Interviewer: The target is a bacterial ABC transporter ATP-binding protein: MLTIANLSVRYRRNLALSEVNLAVEPRRIVGIIGPNGAGKSTLIKAVLDLIPAGGKVTLDGRPLRQQLHRVAYVPQRTAVDWDYPATVADVVMMGRCRHIGWLRRPGRPDREAVKSALERVGMTEYANRQIGELSGGQQQRVFLARALAQQADWLFLDEPFVGVDQTTEAVLFAIFRQLRDEGKTLLVVNHDLGEAVDHYDDILLLRNRVIAFGPREDVFTEANLAAAYGGLPGRFVYSGGGR

The starting minibinder is: SSKEILEKQFKEFLREAQEYLRENKDSDNAEEYEDLLYAVMFIFEYLMFSKSKEDKLKVAKKLLEYLKKIEEIDPEISDVIEEFADALDDYVNE

Here is the predicted structure of the unmutated complex.
């Protein structure tokens, strides 16, 4: 169980996150949803101890910062420098650095993990391709493959659907369901309120603080959406029977 | 380049840290030390792929916190950490 207690992040005079309290059960696909500037990416970075933050984050009763081998992080694609001279296989192999040992070369288990990860995301034929030559959807699959090669229990994905088409999105959600069924837990930052929300087991609705957390039906009330967005998104306002 | 220099200093840091682990595998601090090394690697990997200078500066602060904790366990690594920290500062302020 991932437990977040009084997590806070301040940028100069502004609280990017204010007293976030959350408990995430394992074996869930959790959607982190809210408007731009709600602190969604900041939450992931703070939980993973990538930025200064107040509060505590524990995994199974111990500090998460002492268990980072159990987590994989897929950063937002636009936050990544893709003008790096690396092949797809090279990038996916980076997920093995913790298993290889310090300054060792990859062995057979590492090569098998990379091959398996590429197969799972449908990128095997691109293994020798330069990462910068790929489409946005293909780049996302490669970073997901890198996270899979790591074989972590907890996956944190920052806006994995930006710049990908509906076909790629469907493939990604199918992979997420397979990972959950294998015992993994996924936290996915997304700002789409459409049909994609039906793929999550739980929703965290965020506006610099926790507005609501739980099943879609309990989270997507008129009051909660007003608190998060300052008014209902048009899609929810016009749908008399579907949200 | 400052990125290449930083990568070189990171590899030298890892070499020294690995030697400590081999020599101290049975110490009371071995598990804590290894956990700190995983954190340094996790943070460094994120830093090297980051595009934003603001993100690099924040991430570098966390990296230095972990390096200080490693230095507290193994004071003999201080010179290597100092060189790594200097290269880190040059890189993130470029």
């Amino acid at each position: 169980m991932l437990t977040i207690a009084n997590l806070s992040v301040r940028y100069r005079r502004n609280l990017a996150l204010s007293e976030v309290n959350l408990a995430v059960e394992p074996r869930r696909i959790v959607g982190i949803i809210g408007p731009n500037g709600a602190g969604k990416s900041t939450l992931i970075k703070a939980v993973l101890d990538l930025i200064p933050a107040g509060g505590k984050v524990t995994l199974d009763g111990r500090p998460l910062r002492q268990q980072l081998h159990r987590v994989a992080y897929v950063p937002q694609r636009t936050a990544v420098d893709w003008d790096y001279p690396a092949t797809v296989a090279d990038v996916v192999m980076m997920g093995r650095c913790r298993h290889i040992g310090w300054l060792r070369r990859p062995g057979r288990p590492d090569r098998e993990a990379v091959k398996s990860a590429l197969e799972r995301v449908g990128m095997t034929e691109y293994a020798n391709r330069q990462i910068g030559e790929l489409s946005g959807g293909q780049q996302q699959r490669v970073f997901l493959a890198r996270a899979l090669a790591q074989q972590a229990d907890w996956l944190f994905l920052d806006e994995p659907f930006v710049g990908v088409d509906q076909t790629t999105e469907a493939v990604l959600f199918a992979i997420f369901r397979q990972l959950r069924d294998e015992g993994k837990t996924l936290l996915v930052v997304n700002h789409d309120l459409g049909e994609a929300v039906d793929h999550y087991d739980d929703i965290l609705l965020l506006r610099n603080r926790v507005i609501a957390f739980g099943p879609r039906e309990d989270v997507f009330t008129e009051a909660n959406l007003a608190a998060a967005y300052g008014g209902l998104p048009g899609r929810f306002v016009y749908s008399g029977g579907g949200r | 380049s400052s990125k290449e220099i930083l990568e070189k200093q990171f590899k030298e840091f890892l070499r020294e840290a690995q030697e400590y682990l081999r020599e101290n595998k049975d110490s009371d601090n071995a598990e804590e030390y290894e956990d700190l090394l995983y954190a340094v690697m996790f943070i460094f990997e994120y830093l090297m792929f980051s595009k934003s200078k603001e993100d690099k500066l924040k991430v570098a602060k966390k990296l230095l916190e972990y390096l200080k904790k490693i230095e507290e366990i193994d004071p003999e690594i201080s010179d290597v950490i100092e060189e790594f920290a200097d290269a880190l500062d040059d890189y993130v302020n470029e």

Designer: Every structure here, and every gain, loss or tie, is computed rather than measured.

Interviewer: Does Glu45→Arg/Tyr66→Trp make the binder less effective at binding?

Designer: Yes, it is predicted to be less effective. Glu45, on the binder's second helix, forms a salt bridge with target Arg146, while Tyr66, on the third, hydrogen-bonds to target Asp49. The variant has no reliable pose. Arginine facing arginine is a plausible cause, but the changes come together, and neither is kept.

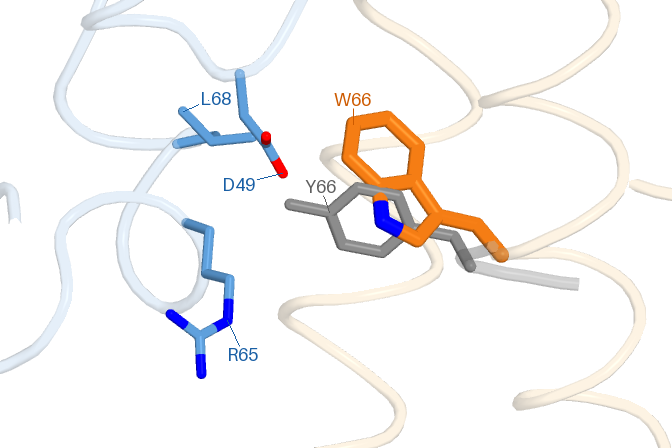
Tyr66→Trp near target Asp49, Arg65 and Leu68, with the old side chain gray, the new one orange and target residues blue. Here and below, any dashes link polar atoms that lie close in one sampled model; a bond that most other predictions lack is treated as absent in the text.

Interviewer: With Gln18→Glu/Ile43→Tyr, does the binder become less sticky?

Designer: No, it is predicted to be stickier, and this becomes the baseline. On the second helix, Ile43 only grazes the target, whereas tyrosine lies against its Asp49, Leu50 and Leu68 and hydrogen-bonds to its Leu48 backbone. On the first helix, position 18 trades target Trp102 for Ile100. Tyrosine's reach may explain the gain, though this step cannot separate the changes.

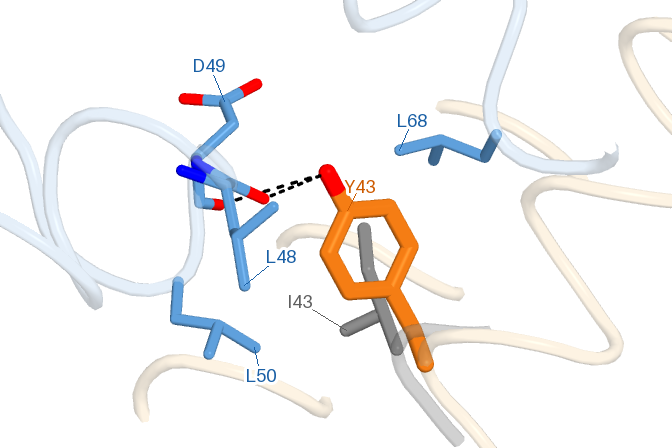
Ile43→Tyr beside target Leu48, Asp49, Leu50 and Leu68.

Interviewer: Does Arg22→Glu strengthen or weaken the complex?

Designer: Neither, by prediction, so the baseline stands. Arg22, on the first helix, sits near the like charge of target Arg104. Glutamate removes that pairing but finds no lasting partner, suggesting a peripheral position.

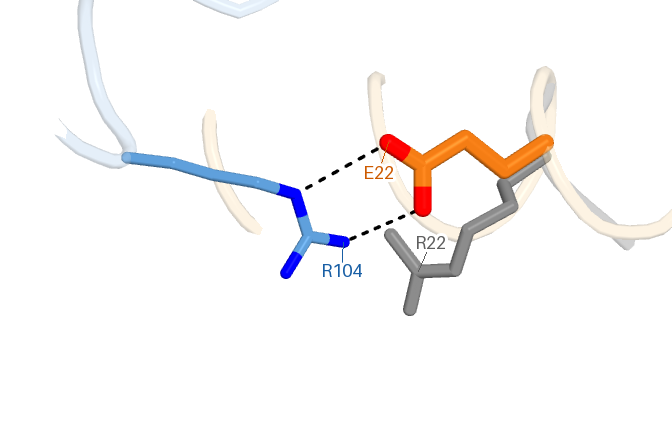
Arg22→Glu near target Arg104.

Interviewer: Does Glu18→Gly make the binder stick better?

Designer: No, predicted binding stays roughly level, and Glu18 remains. Glycine gives up the contact with target Ile100 and just brushes Trp102. Binder Leu21 and Leu37 settle against that tryptophan, while several contacts with target Arg98 disappear. The gains and losses may cancel.

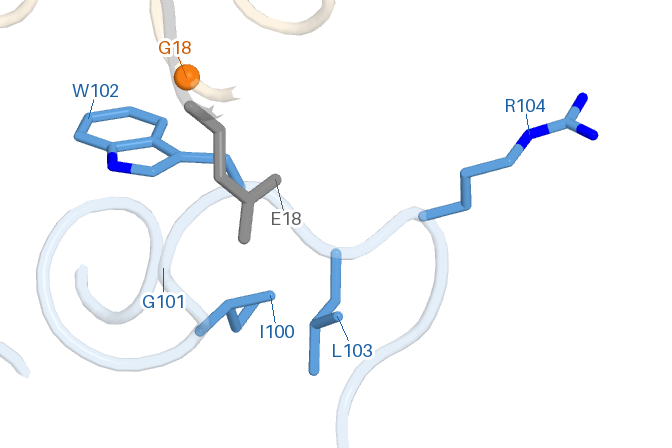
Glu18→Gly beside the target loop from Ile100 to Arg104.

Interviewer: True or false: relative to the baseline, Glu18→Arg would favor binding.

Designer: False; it is predicted to disfavor binding and is dropped. Where glutamate rests on target Ile100, arginine leaves the complex without a dependable pose. Since glycine is tolerated, the trouble may be added length or positive charge near target Arg104.

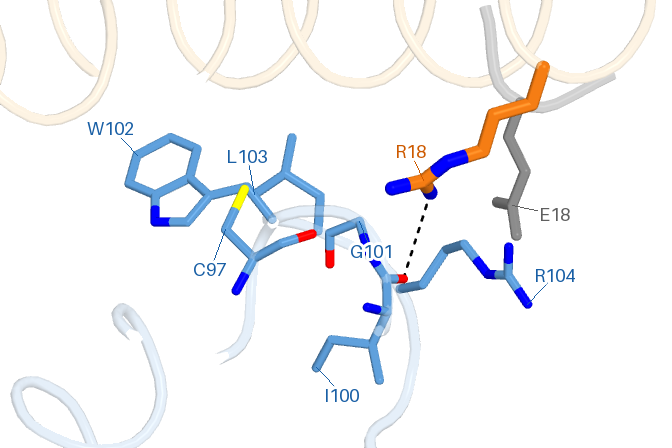
Glu18→Arg near target Cys97, Ile100, Trp102 and Arg104.

Interviewer: Does Phe42→Met/Phe49→Leu render the binder less effective?

Designer: Yes, far less in the prediction, so both phenylalanines stay on the second helix. Phe42 lies against target Leu48, Leu68, Val71, Tyr73 and Arg98. Phe49 nestles among target Val80, Tyr84, Val91, Met94 and Phe143. The replacements are still hydrophobic, yet no convincing pose emerges, so ring size and shape probably matter at one or both sites.

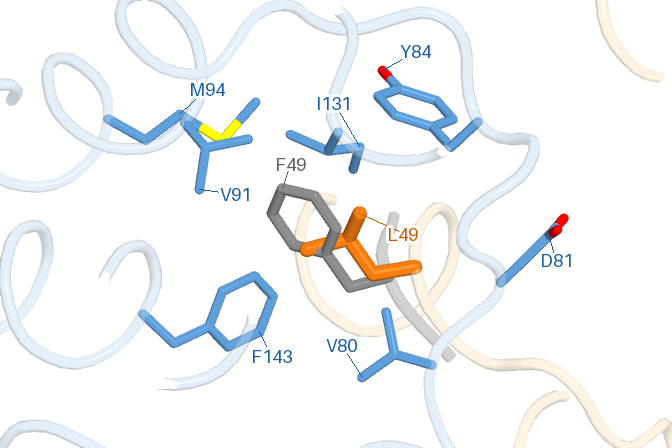
Phe49→Leu among target Val80, Tyr84, Val91, Met94 and Phe143.

Interviewer: Is the Tyr43→Ala variant less sticky?

Designer: Yes, it is predicted to be much less sticky, and Tyr43 stays. Alanine cannot reproduce the ring's packing on target Asp49, Leu50 and Leu68 or the hydrogen bond to the Leu48 backbone, and the pose becomes uncertain. This lone change shows that the baseline leans heavily on the tyrosine.

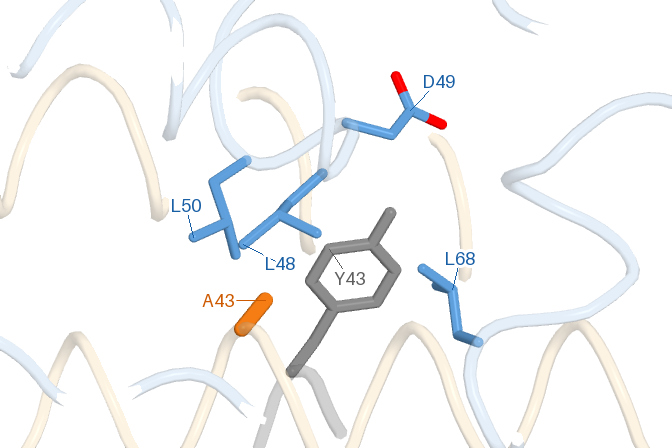
Tyr43→Ala beside target Leu48, Asp49, Leu50 and Leu68.

Interviewer: Does Ala39→Met/Glu45→Arg strengthen or weaken the complex?

Designer: It greatly weakens the modelled complex and is discarded. Ala39, on the second helix, skims target Arg65 and Leu68, while Glu45 now pairs with target Arg98 and hydrogen-bonds to Gln150. No pose can be trusted afterward. Methionine could crowd the interface, and arginine could repel the target's arginines. Both variants carrying Arg45 fare badly, though each includes another change.

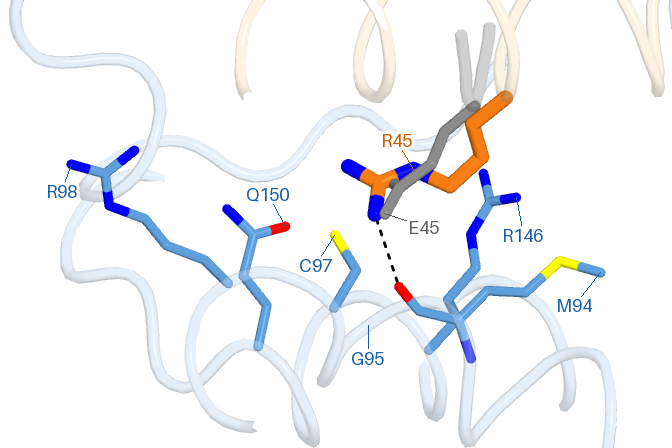
Glu45→Arg near target Cys97, Arg98, Arg146 and Gln150.

Interviewer: Would Tyr46→Val make the binder stick better?

Designer: Yes, predicted binding improves greatly, giving a new baseline. On the second helix, valine touches the same target residues as tyrosine, Leu50 and Tyr73. Elsewhere, binder Glu45 regains its salt bridge with target Arg146, and binder Phe10 and Lys51 pack against target Cys97 and Ala79 respectively, although binder Asp55 loses target Lys45. I infer that a compact hydrophobic side chain lets the helix seat better.

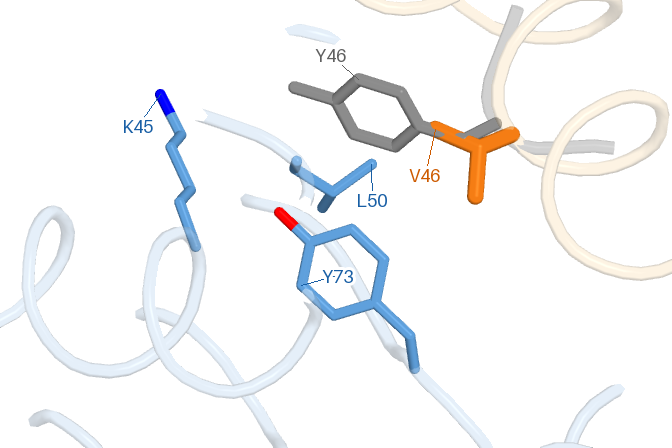
Tyr46→Val beside target Lys45, Leu50 and Tyr73.

Interviewer: True or false: Glu18→Gln would favor binding over this baseline.

Designer: False; the prediction is weaker binding, so glutamate stays. Here Glu18 lies against target Gly101 and Trp102 and hydrogen-bonds to the Leu103 backbone. Glutamine bonds to the Ile100 backbone instead. That shift may fit less well, but glycine's tie on the earlier baseline argues against any strict need for a negative charge.

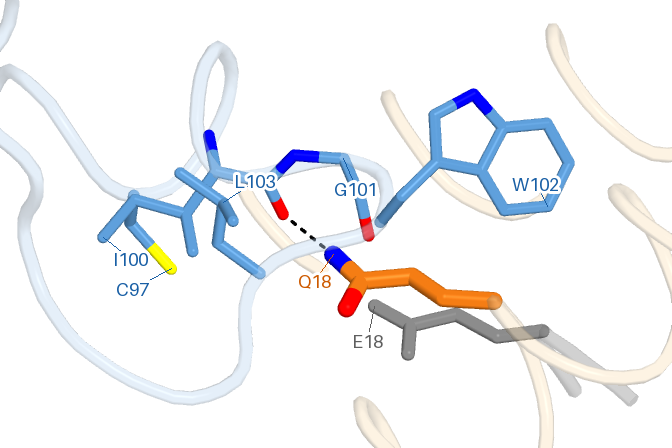
Glu18→Gln beside target Ile100, Gly101, Trp102 and Leu103.

Interviewer: Does Glu18→Gln/Val46→Lys make the binder less effective?

Designer: Yes, far less by prediction, and neither is kept. Gln18 touches target Trp102 but lacks the bond to Leu103. Lys46 keeps target Tyr73, loses Leu50 and brings a positive charge close to Arg146. Since Gln18 alone costs less, lysine probably adds to the damage by placing a charge on a hydrophobic patch.

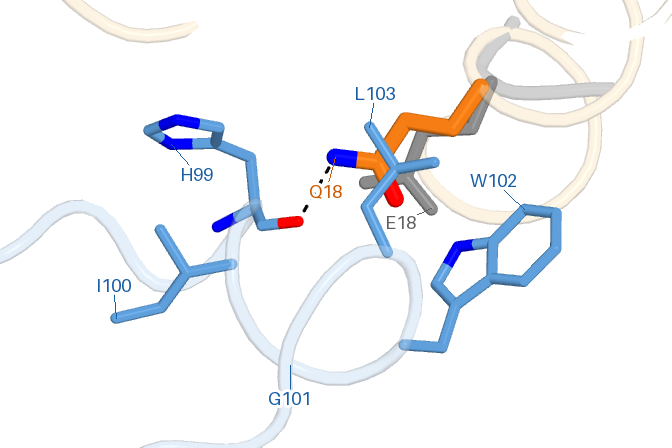
Glu18→Gln along the target loop from His99 to Leu103.

Interviewer: With Tyr38→Arg/Met41→Trp/Phe42→Trp, does the binder lose stickiness?

Designer: Yes, the predicted loss is large, and the baseline holds. On the second helix, Tyr38 meets target His69 and Arg98, Met41 also meets Arg98, and Phe42 occupies its hydrophobic patch. The variant finds no credible pose. Tryptophans may overfill this space and arginine may repel Arg98, but the blame cannot be divided.

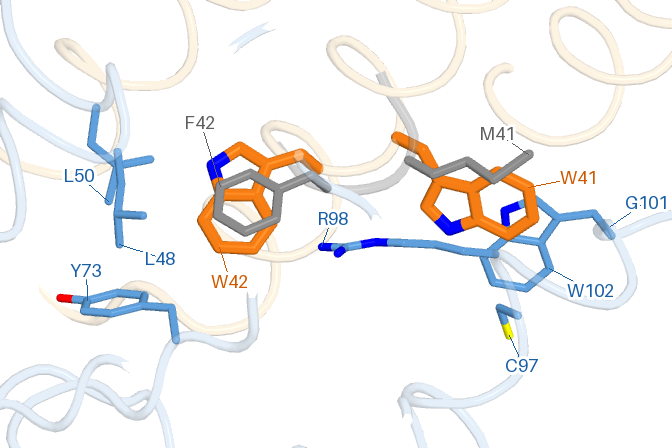
Phe42→Trp and Met41→Trp near target Leu48, Tyr73, Arg98 and Trp102.

Interviewer: Does Phe10→Tyr/Asp55→Asn/Lys62→Arg strengthen or weaken the complex?

Designer: It sharply weakens the predicted complex and is set aside. On the first helix, position 10 leaves target Cys97 and only brushes Trp102. On the third, position 55 has no stable partner either way, while Arg62 keeps lysine's salt bridge with target Asp49 and adds hydrogen bonds to the Asp49 and Ile51 backbones. These contacts do not explain so large a drop.

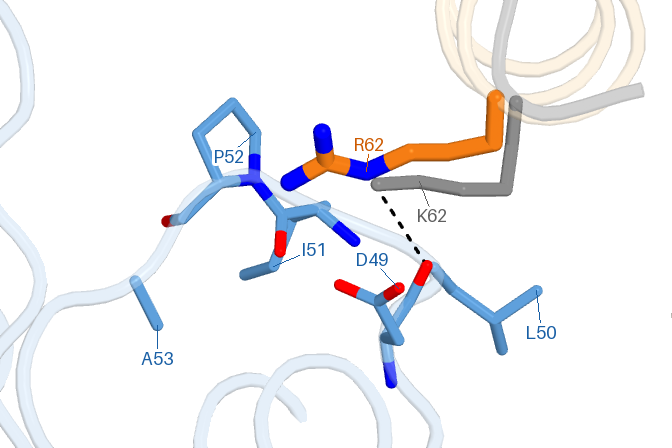
Lys62→Arg beside target Asp49, Leu50, Ile51 and Pro52.

Interviewer: Does Phe42→Gln improve the binder's grip?

Designer: No, it makes predicted binding much worse, so Phe42 remains. The ring's packing against target Leu48, Leu68, Val71 and Tyr73 gives way to an unresolved pose. A polar amide probably suits this greasy patch poorly, and here no other change shares the blame.

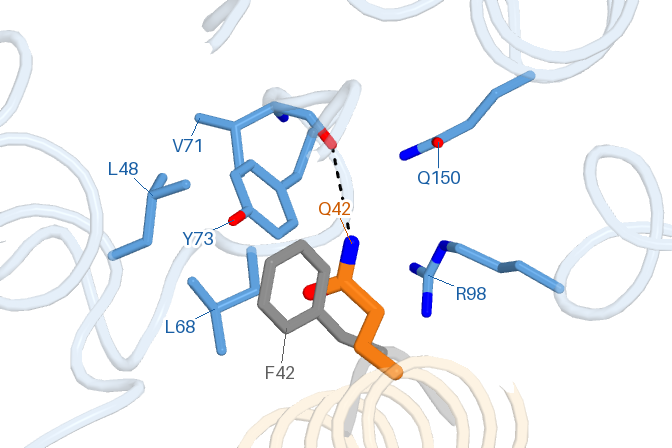
Phe42→Gln among target Leu48, Leu68, Val71 and Tyr73.

Interviewer: True or false: Asp35→Ser/Leu37→Ala/Tyr38→Thr would favor binding.

Designer: False; it is predicted to disfavor binding strongly and is rejected. All lie on the second helix. Ser35 hydrogen-bonds to the backbone of target Gln66, which aspartate packs against. Ala37 loses leucine's faint touch on target Trp102, and Thr38 keeps His69 but loses Arg98. Binder Phe42 also slips off target Leu48. The smaller side chains may together leave this helix poorly supported, despite new contacts from the first helix.

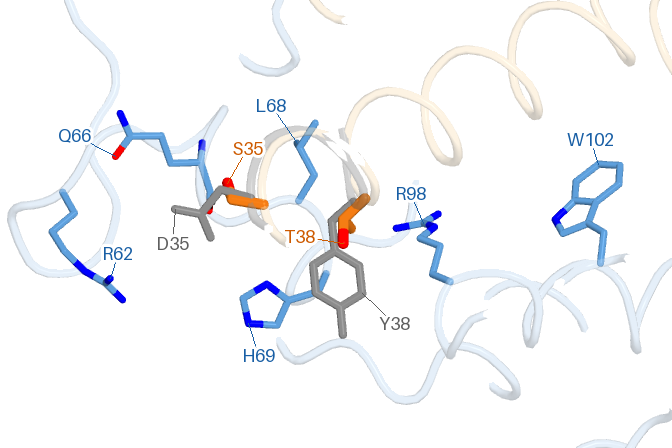
Tyr38→Thr and Asp35→Ser near target Gln66, His69, Arg98 and Trp102.

Interviewer: Does Leu6→Ala/Phe10→Trp/Tyr66→Gln render the binder less effective?

Designer: No, it is predicted to be more effective and becomes the baseline. Position 6, on the first helix, has no lasting target contact before or after. Trp10 gives up target Cys97, and Gln66 loses tyrosine's light touch on target Asp49 and Arg65. Meanwhile, binder Tyr43 shifts from target Leu48 and Leu68 to hydrogen-bond with Asp49, and binder Phe42 trades target Val71 for Leu50. The benefit seems indirect, and no single change can claim it.

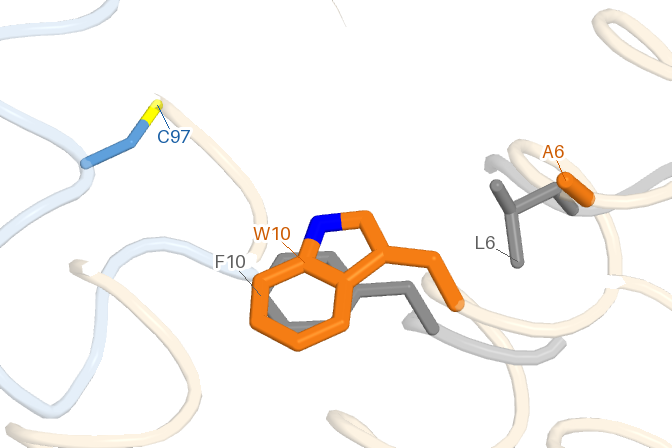
Phe10→Trp and Leu6→Ala, shown with target Cys97.

Interviewer: With Leu14→Trp/Arg15→Gly/Glu31→Asp, is the binder less sticky?

Designer: Yes, it is predicted to be less sticky, so the baseline stays. On the first helix, Trp14 loses leucine's packing on target Leu103 and merely grazes Gly101. Gly15 and, on the second helix, Asp31 lose faint contacts with target Leu103 and Arg62 respectively. Binder Glu45 also loses its salt bridge with target Arg146. Those losses could contribute, as could glycine's tendency to loosen a helix.

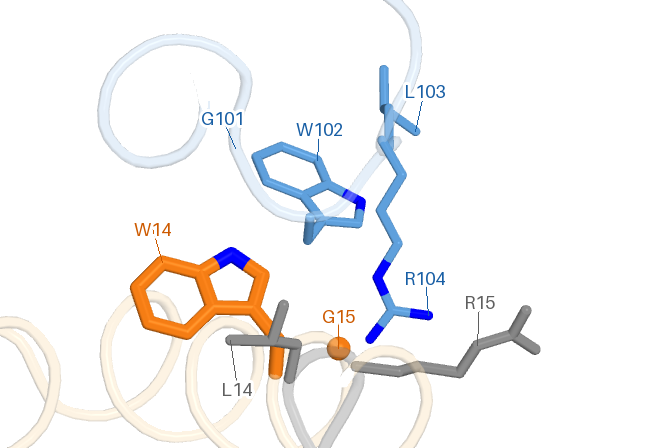
Leu14→Trp and Arg15→Gly beside target Gly101, Trp102, Leu103 and Arg104.

Interviewer: Which design is best overall?

Designer: The one carrying Leu6→Ala/Phe10→Trp/Gln18→Glu/Ile43→Tyr/Tyr46→Val/Tyr66→Gln. It is predicted to bind far better than the starting design, with a confidently modelled interface.

Its sequence is: SSKEIAEKQWKEFLREAEEYLRENKDSDNAEEYEDLLYAVMFYFEVLMFSKSKEDKLKVAKKLLEQLKKIEEIDPEISDVIEEFADALDDYVNE

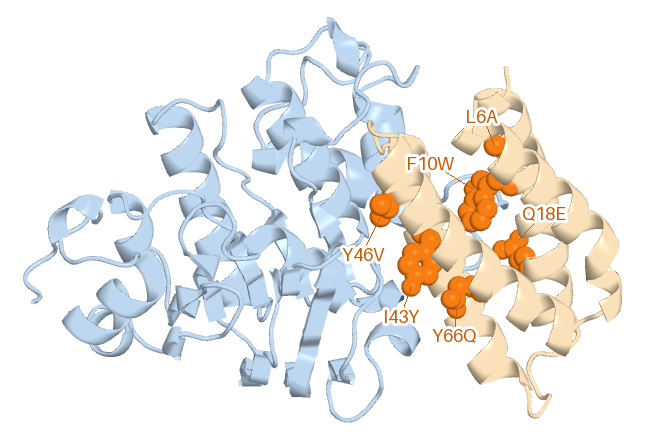
The whole final complex, with the target pale blue, the binder pale orange and side chains that differ from the start as orange spheres.

Interviewer: What does this target want from a binder?

Designer: The predictions favor a second helix with well-fitted hydrophobic side chains. They favor phenylalanine at binder position 42, against target Leu48, Leu50, Leu68 and Tyr73; tyrosine at 43, reaching target Asp49 and Leu50; and compact valine at 46, against target Leu50 and Tyr73. Single changes support each of these.

With less direct evidence, they favor keeping binder Phe49 in the pocket around target Val80, Met94 and Phe143, and binder Tyr38 against target His69. Complementary charges flank this core, with binder Glu45 facing target Arg98 and Arg146, and binder Lys62 facing target Asp49. Along the target's Ile100 to Leu103 loop, binder Leu14 and Met41 supply packing, and glutamate at 18 does better than glutamine or arginine.

The predictions argue against a polar side chain at 42, alanine at 43 and a return to bulky tyrosine at 46. They also discourage positive charge at 18 and, judging from combined changes, at 38, 45 and 46, all near the target's arginines.